The target is a NUDIX hydrolase from Streptomyces, and the binder is a nanobody, with residues numbered sequentially along each chain.

Target sequence: MSPALQRPVVCILAVRPHGAEGAKVLLQQRTKAKDDTPYNGYLELPQGKVNRNESLTQAAHRELAEETGLTIRRFLVGGEQTYRSVAETSVLATSQPFVCVSDPLQNHIGLCVVVEVSGNLLVTKEASGHRWYSPGELEAVIAMNRLFPLNVPMVRRFLDTSPETEDTWRS

Starting nanobody: QVQLVESGGGLVQAGGSLRLSCAASGIELFESTSAWYRQDPGKQRALVARINRIFLVKYDDSVKGRFTISRDNAKNTVHLQMNSLKPEDTAVYYCNARDLETGVEYWGQGTQVTVSS

Every structure and every change in binding described here was computed, not measured at the bench.

The first mutant carries R98E, in CDR3. There is no reliable model of the starting complex, so what Arg98 touches beforehand can't be said. The mutant with R98E is predicted to be a comparable hit to the current lead, so the starting sequence stays in place. In the mutant's model, Glu98 sits near the target's Asp167, another negative charge. That should be mildly unfavorable, yet the prediction barely moves, and the contacts don't explain why.

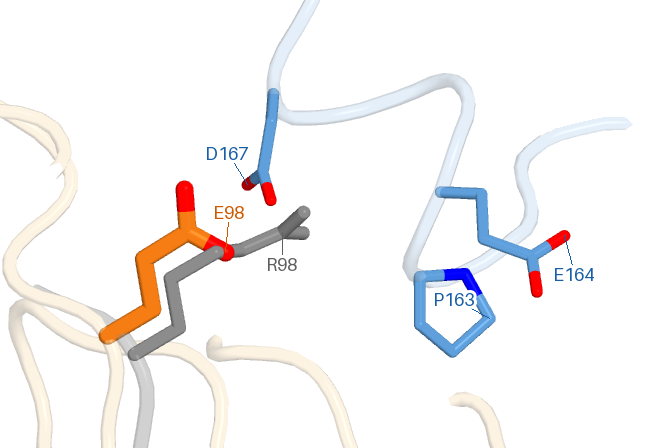
R98E in close-up, with the old side chain in gray, the new one in orange and the target's Pro163, Glu164 and Asp167 in blue. The close-ups each come from a single predicted structure, whose polar contacts are dashed; some don't hold up in repeat predictions, and the text doesn't count them.

Next is Y59H, near the end of CDR2. Again, the starting model is too uncertain to say what Tyr59 was doing. For Y59H, predicted binding to the target is higher, and the edit is carried forward. His59 is smaller and more polar than tyrosine, but it makes no lasting contact with the target, so the interface offers no direct explanation for the gain.

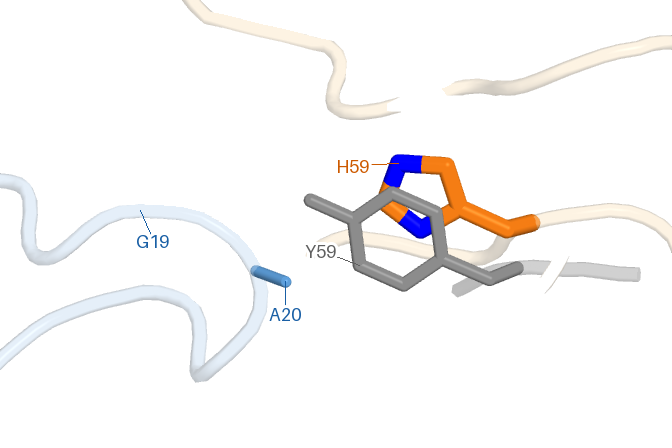
Y59H in close-up, with the target's Gly19 and Ala20.

L100N goes back to CDR3. In the current lead, Leu100 only grazes the target's Glu166, Asp167 and Arg170. If the binder is edited by L100N, it is expected to bind the target just as strongly, so the lead keeps Leu100. Asn100 does pick up a hydrogen bond to Glu166 and rests against it. A polar side chain is a sensible partner for a charged one, but here the new contact seems to add little overall.

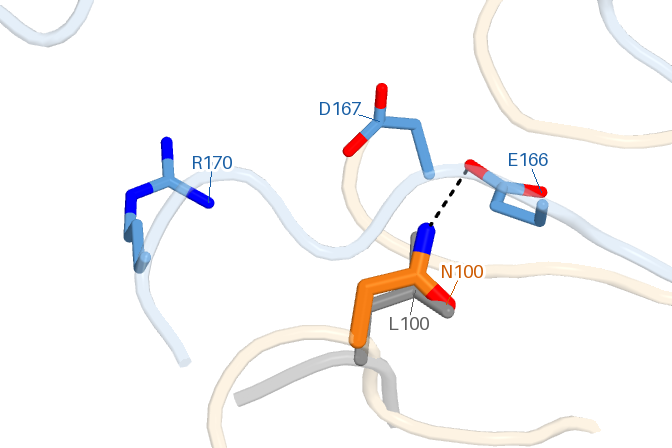
L100N in close-up, with the target's Glu166, Asp167 and Arg170.

I54W is in the middle of CDR2. Ile54 packs against Phe98, Val114 and Phe158 of the target, a thoroughly hydrophobic set of neighbors. Predicted binding to the target after I54W: sharply reduced, tentatively. The edit is dropped. The mutant's model is too uncertain to give contacts for Trp54. Tryptophan is hydrophobic too, so the likelier problem is its bulk, though that is only an inference.

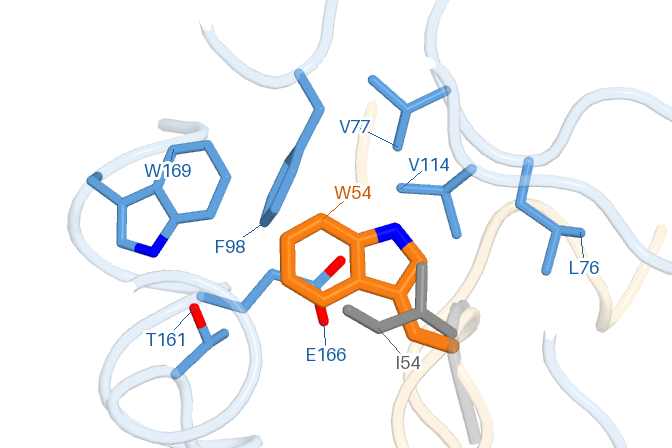
I54W in close-up, with target residues including Leu76, Val77, Phe98, Val114 and Thr161.

K58D is also in CDR2. Lys58 lies against the target's Pro163 and forms a salt bridge with Glu164. Introducing K58D into the binder is predicted to decrease its affinity for the target, and Lys58 stays. No dependable contacts can be read for Asp58, but the charge logic is simple: the edit swaps a positive partner for Glu164 for a negative one, which probably turns attraction into repulsion.

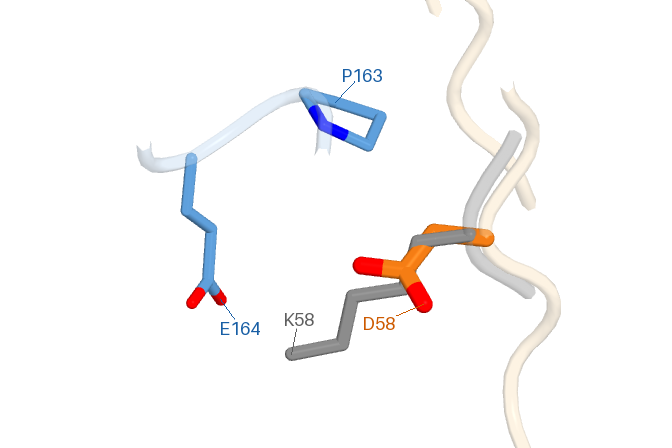
K58D in close-up, with the target's Pro163 and Glu164.

R53W affects a busy CDR2 residue. Arg53 packs against Val77 and Trp169 of the target, forms a salt bridge with Glu166, and makes a hydrogen bond to Glu166 through its own backbone. It also sits near Arg170, a like charge. Introduced into the binder, R53W gives a predicted affinity that is compromised, so the current lead is unchanged. The model doesn't settle on a clear placement for Trp53. The likely cost is the positive charge, since tryptophan can't form a salt bridge with Glu166.

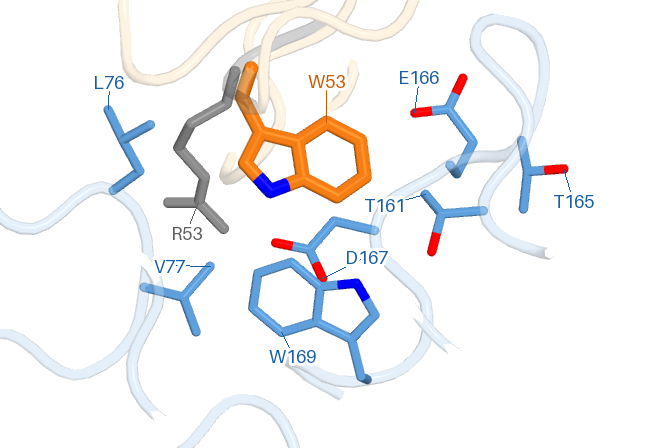
R53W in close-up, with target residues including Val77, Glu166, Asp167 and Trp169.

L56P is still in CDR2. Leu56 covers the target's Phe158 and Thr161. The mutant with L56P is predicted to be a much weaker hit than the current lead, and the edit isn't kept. The contacts of Pro56 can't be read with any confidence. Proline is smaller than leucine and restricts the backbone, so it may disturb the loop as well as give up hydrophobic cover.

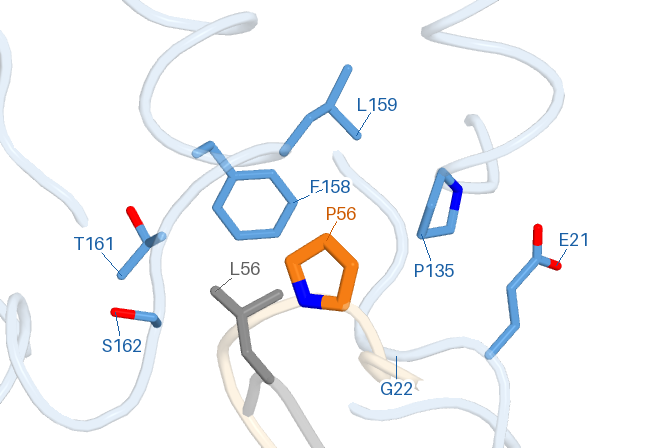
L56P in close-up, with target residues including Gly22, Phe158, Thr161 and Ser162.

I54F returns to position 54, where Ile54 still touches Phe98, Val114 and Phe158 of the target. For I54F, predicted binding to the target is higher, and Phe54 joins the current lead. The new side chain keeps all three of those contacts and adds Leu76, Val77 and Thr161. Nearby, the binder's Phe55 gains a backbone-to-backbone hydrogen bond with the target's Ala23, and Phe55 and Leu56 both now pack against Ala23. In exchange, Phe55 loses Leu76 and Leu56 loses Thr161. The probable reason for the gain is that phenylalanine covers more of this greasy surface than isoleucine does.

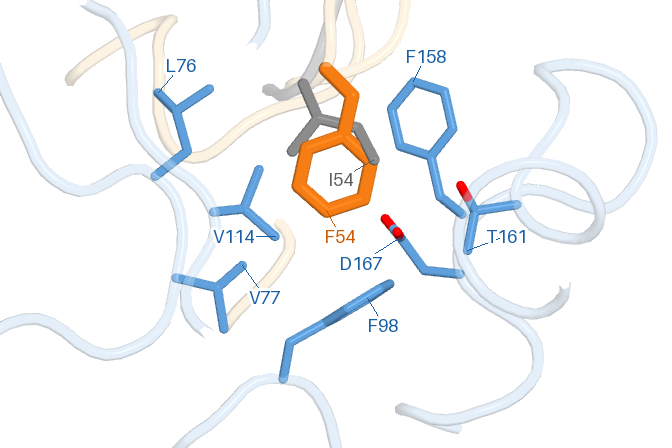
I54F in close-up, with target residues including Leu76, Val77, Phe98, Val114 and Phe158.

The next mutant carries two edits, F30P + F55N. Phe30, in CDR1, rests against Arg74 and Leu76 of the target. Phe55, in CDR2, packs against Pro17, Ala23 and Glu116, and its backbone hydrogen-bonds to the backbone of Ala23. If the binder is edited by F30P + F55N, it is expected to bind the target far less strongly, so both phenylalanines stay. Neither new residue has a trustworthy placement. Both edits remove an aromatic side chain from the interface, which probably hurts, but this mutant can't say how much each one contributes.

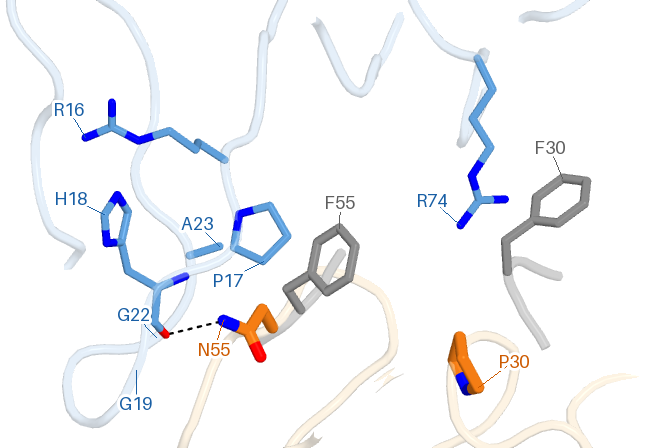
F30P + F55N in close-up, with target residues including Pro17, Gly22, Ala23 and Arg74.

V57L is a small change in CDR2. Val57 packs against the target's Gly22. Predicted binding to the target after V57L: improved, tentatively. Leu57 is carried forward. It touches the same Gly22 as before, so the listed contacts don't account for the gain. Leucine is slightly larger and still hydrophobic, and a little extra cover may be all there is to it.

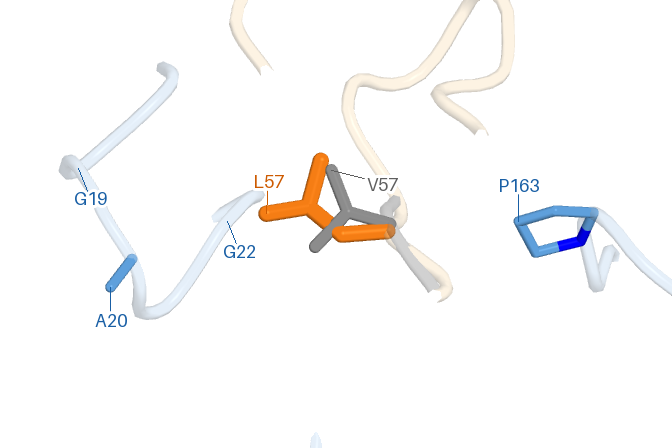
V57L in close-up, with the target's Gly19, Ala20, Gly22 and Pro163.

E31Q + K58F is another pair. Glu31, in CDR1, has no lasting contact with the target. Lys58 packs against Pro163 and Glu164 and holds its salt bridge with Glu164. Introducing E31Q + K58F into the binder is predicted to increase its affinity for the target, and both edits enter the current lead. Gln31 still makes no steady contact. Phe58 keeps the packing against Pro163 and Glu164 but gives up the salt bridge, and the binder's Asn52 no longer packs against Glu166. An aromatic ring against a proline may make up for the lost charge pair, but the two edits were never separated, so neither can claim the gain.

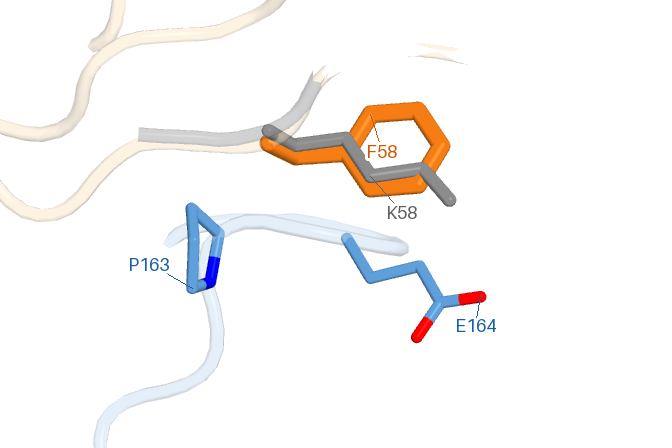
The K58F edit in close-up, with the target's Pro163 and Glu164.

F55Y adds one hydroxyl group to Phe55, which packs against Pro17, Ala23 and Glu116 and shares the backbone hydrogen bond with Ala23. Introduced into the binder, F55Y gives a predicted affinity that is compromised, so Phe55 remains. On paper the contacts look good: Tyr55 packs against Arg16, Pro17 and Ala23, keeps the backbone bond and adds a hydrogen bond to Glu116. The added polarity may cost more than that bond returns, but the contact list alone wouldn't have predicted this.

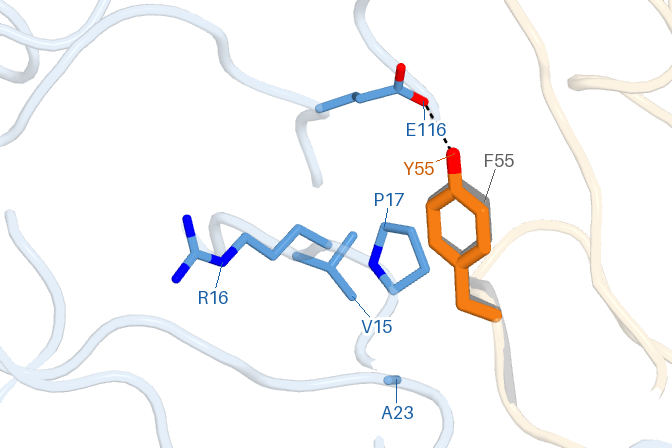
F55Y in close-up, with the target's Val15, Arg16, Pro17, Ala23 and Glu116.

R50D sits at the start of CDR2. Arg50's side chain hydrogen-bonds to the backbone of Pro163 and Glu164 on the target, and it also packs against Pro163. The mutant with R50D is predicted to be a much weaker hit than the current lead, and Arg50 stays. Asp50 keeps only the packing against Pro163. Elsewhere, Asn52 now touches Pro163 but loses its hydrogen bond to the backbone of Thr161, while Arg53 gains a salt bridge with Glu166. That gain evidently doesn't compensate. The shorter, negatively charged side chain has probably lost the reach and the hydrogen bonds that arginine had.

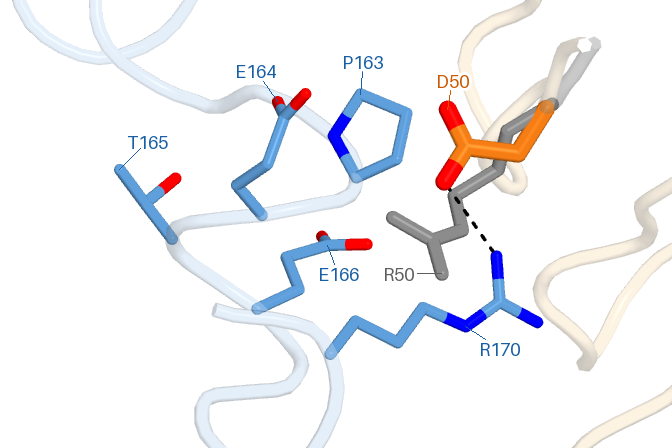
R50D in close-up, with target residues including Pro163, Glu164 and Glu166.

F54V + F55Y changes two neighbors at once. Phe54 covers Leu76, Val77, Phe98, Val114, Phe158 and Thr161 of the target, while Phe55 has the contacts described above. For F54V + F55Y, predicted binding to the target is far lower, and neither edit is kept. Val54 reaches only Val114 and Phe158. Tyr55 touches Val15, Pro17, Ala23 and Leu76 and keeps its backbone bond. Arg53 gains a salt bridge with Asp167 and packing against Trp169, and Leu57 gains Ala20, but Asn52 loses its bond to Thr161 and Leu56 loses Ala23. F55Y alone was already predicted to hurt, though less, so the shrunken side chain at 54 plausibly adds to the damage. F54V was never tried alone.

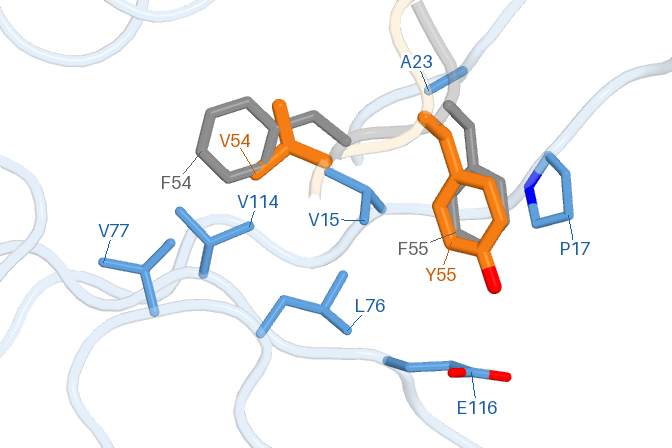
F54V + F55Y in close-up, with target residues including Pro17, Ala23, Leu76, Val77 and Val114.

F55I keeps position 55 hydrophobic but removes the ring. Phe55 still has Pro17, Ala23, Glu116 and the backbone bond to Ala23. If the binder is edited by F55I, it is expected to bind the target far less strongly, so the current lead is unchanged. Ile55 packs against Pro17, Gly22 and Ala23 and keeps the backbone bond, and Leu56 picks up Ser162. With so much preserved, the missing aromatic ring is the likeliest reason for the drop.

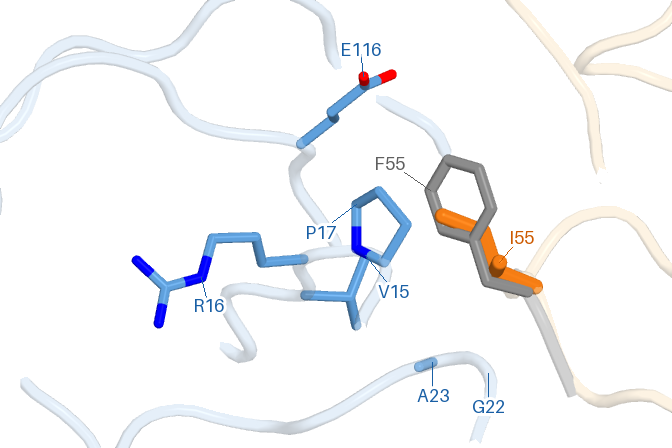
F55I in close-up, with target residues including Pro17, Gly22, Ala23 and Glu116.

R98G is back in CDR3, where Arg98 has no lasting contact with the target. Predicted binding to the target after R98G: unchanged, tentatively. Arg98 stays. Gly98 just brushes Trp169. Removing a side chain that wasn't engaged would be expected to cost little.

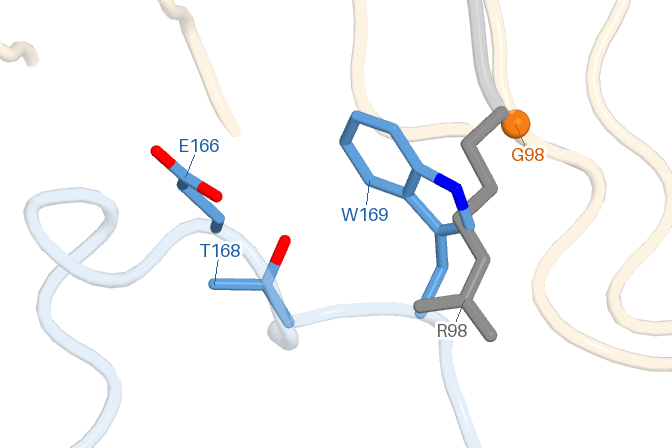
R98G in close-up, with the target's Glu166, Thr168 and Trp169.

That leaves the mutant with E31Q + I54F + V57L + K58F + Y59H as the overall best, predicted to bind far better than the starting nanobody and with a confidently modelled interface.

Final nanobody: QVQLVESGGGLVQAGGSLRLSCAASGIELFQSTSAWYRQDPGKQRALVARINRFFLLFHDDSVKGRFTISRDNAKNTVHLQMNSLKPEDTAVYYCNARDLETGVEYWGQGTQVTVSS

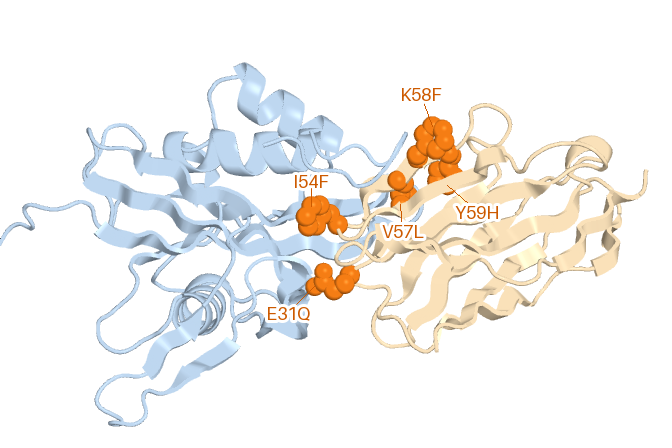
The whole final complex, with the target in pale blue, the binder in pale orange and the side chains that differ from the start as orange spheres.

What this target wants, as far as the predictions go, is a mostly hydrophobic CDR2 with a few well-placed polar contacts. Position 54 carries much of the interface and favors phenylalanine: isoleucine covers less, tryptophan looks too big, and valine did badly in a pair. Position 55 also favors phenylalanine, with tyrosine worse and isoleucine much worse, even though both keep the backbone bond to Ala23. Leucine is favored at 56, where proline should be avoided, and at 57, where it edges out valine.

At position 50, keep arginine for its hydrogen bonds to the backbone of Pro163 and Glu164. At 53, arginine is favored over tryptophan, probably for its charge near Glu166. At 58, avoid a negative charge facing Glu164. Lysine works, and phenylalanine may work better, though it was only tested together with E31Q. Phe30 is worth keeping on its contacts with Arg74 and Leu76, but its only test was alongside F55N. Histidine is favored over tyrosine at 59 for reasons the contacts don't show. In CDR3, the edits tried at 98 and 100 hardly matter, so the predictions point to CDR2 as the place to spend effort.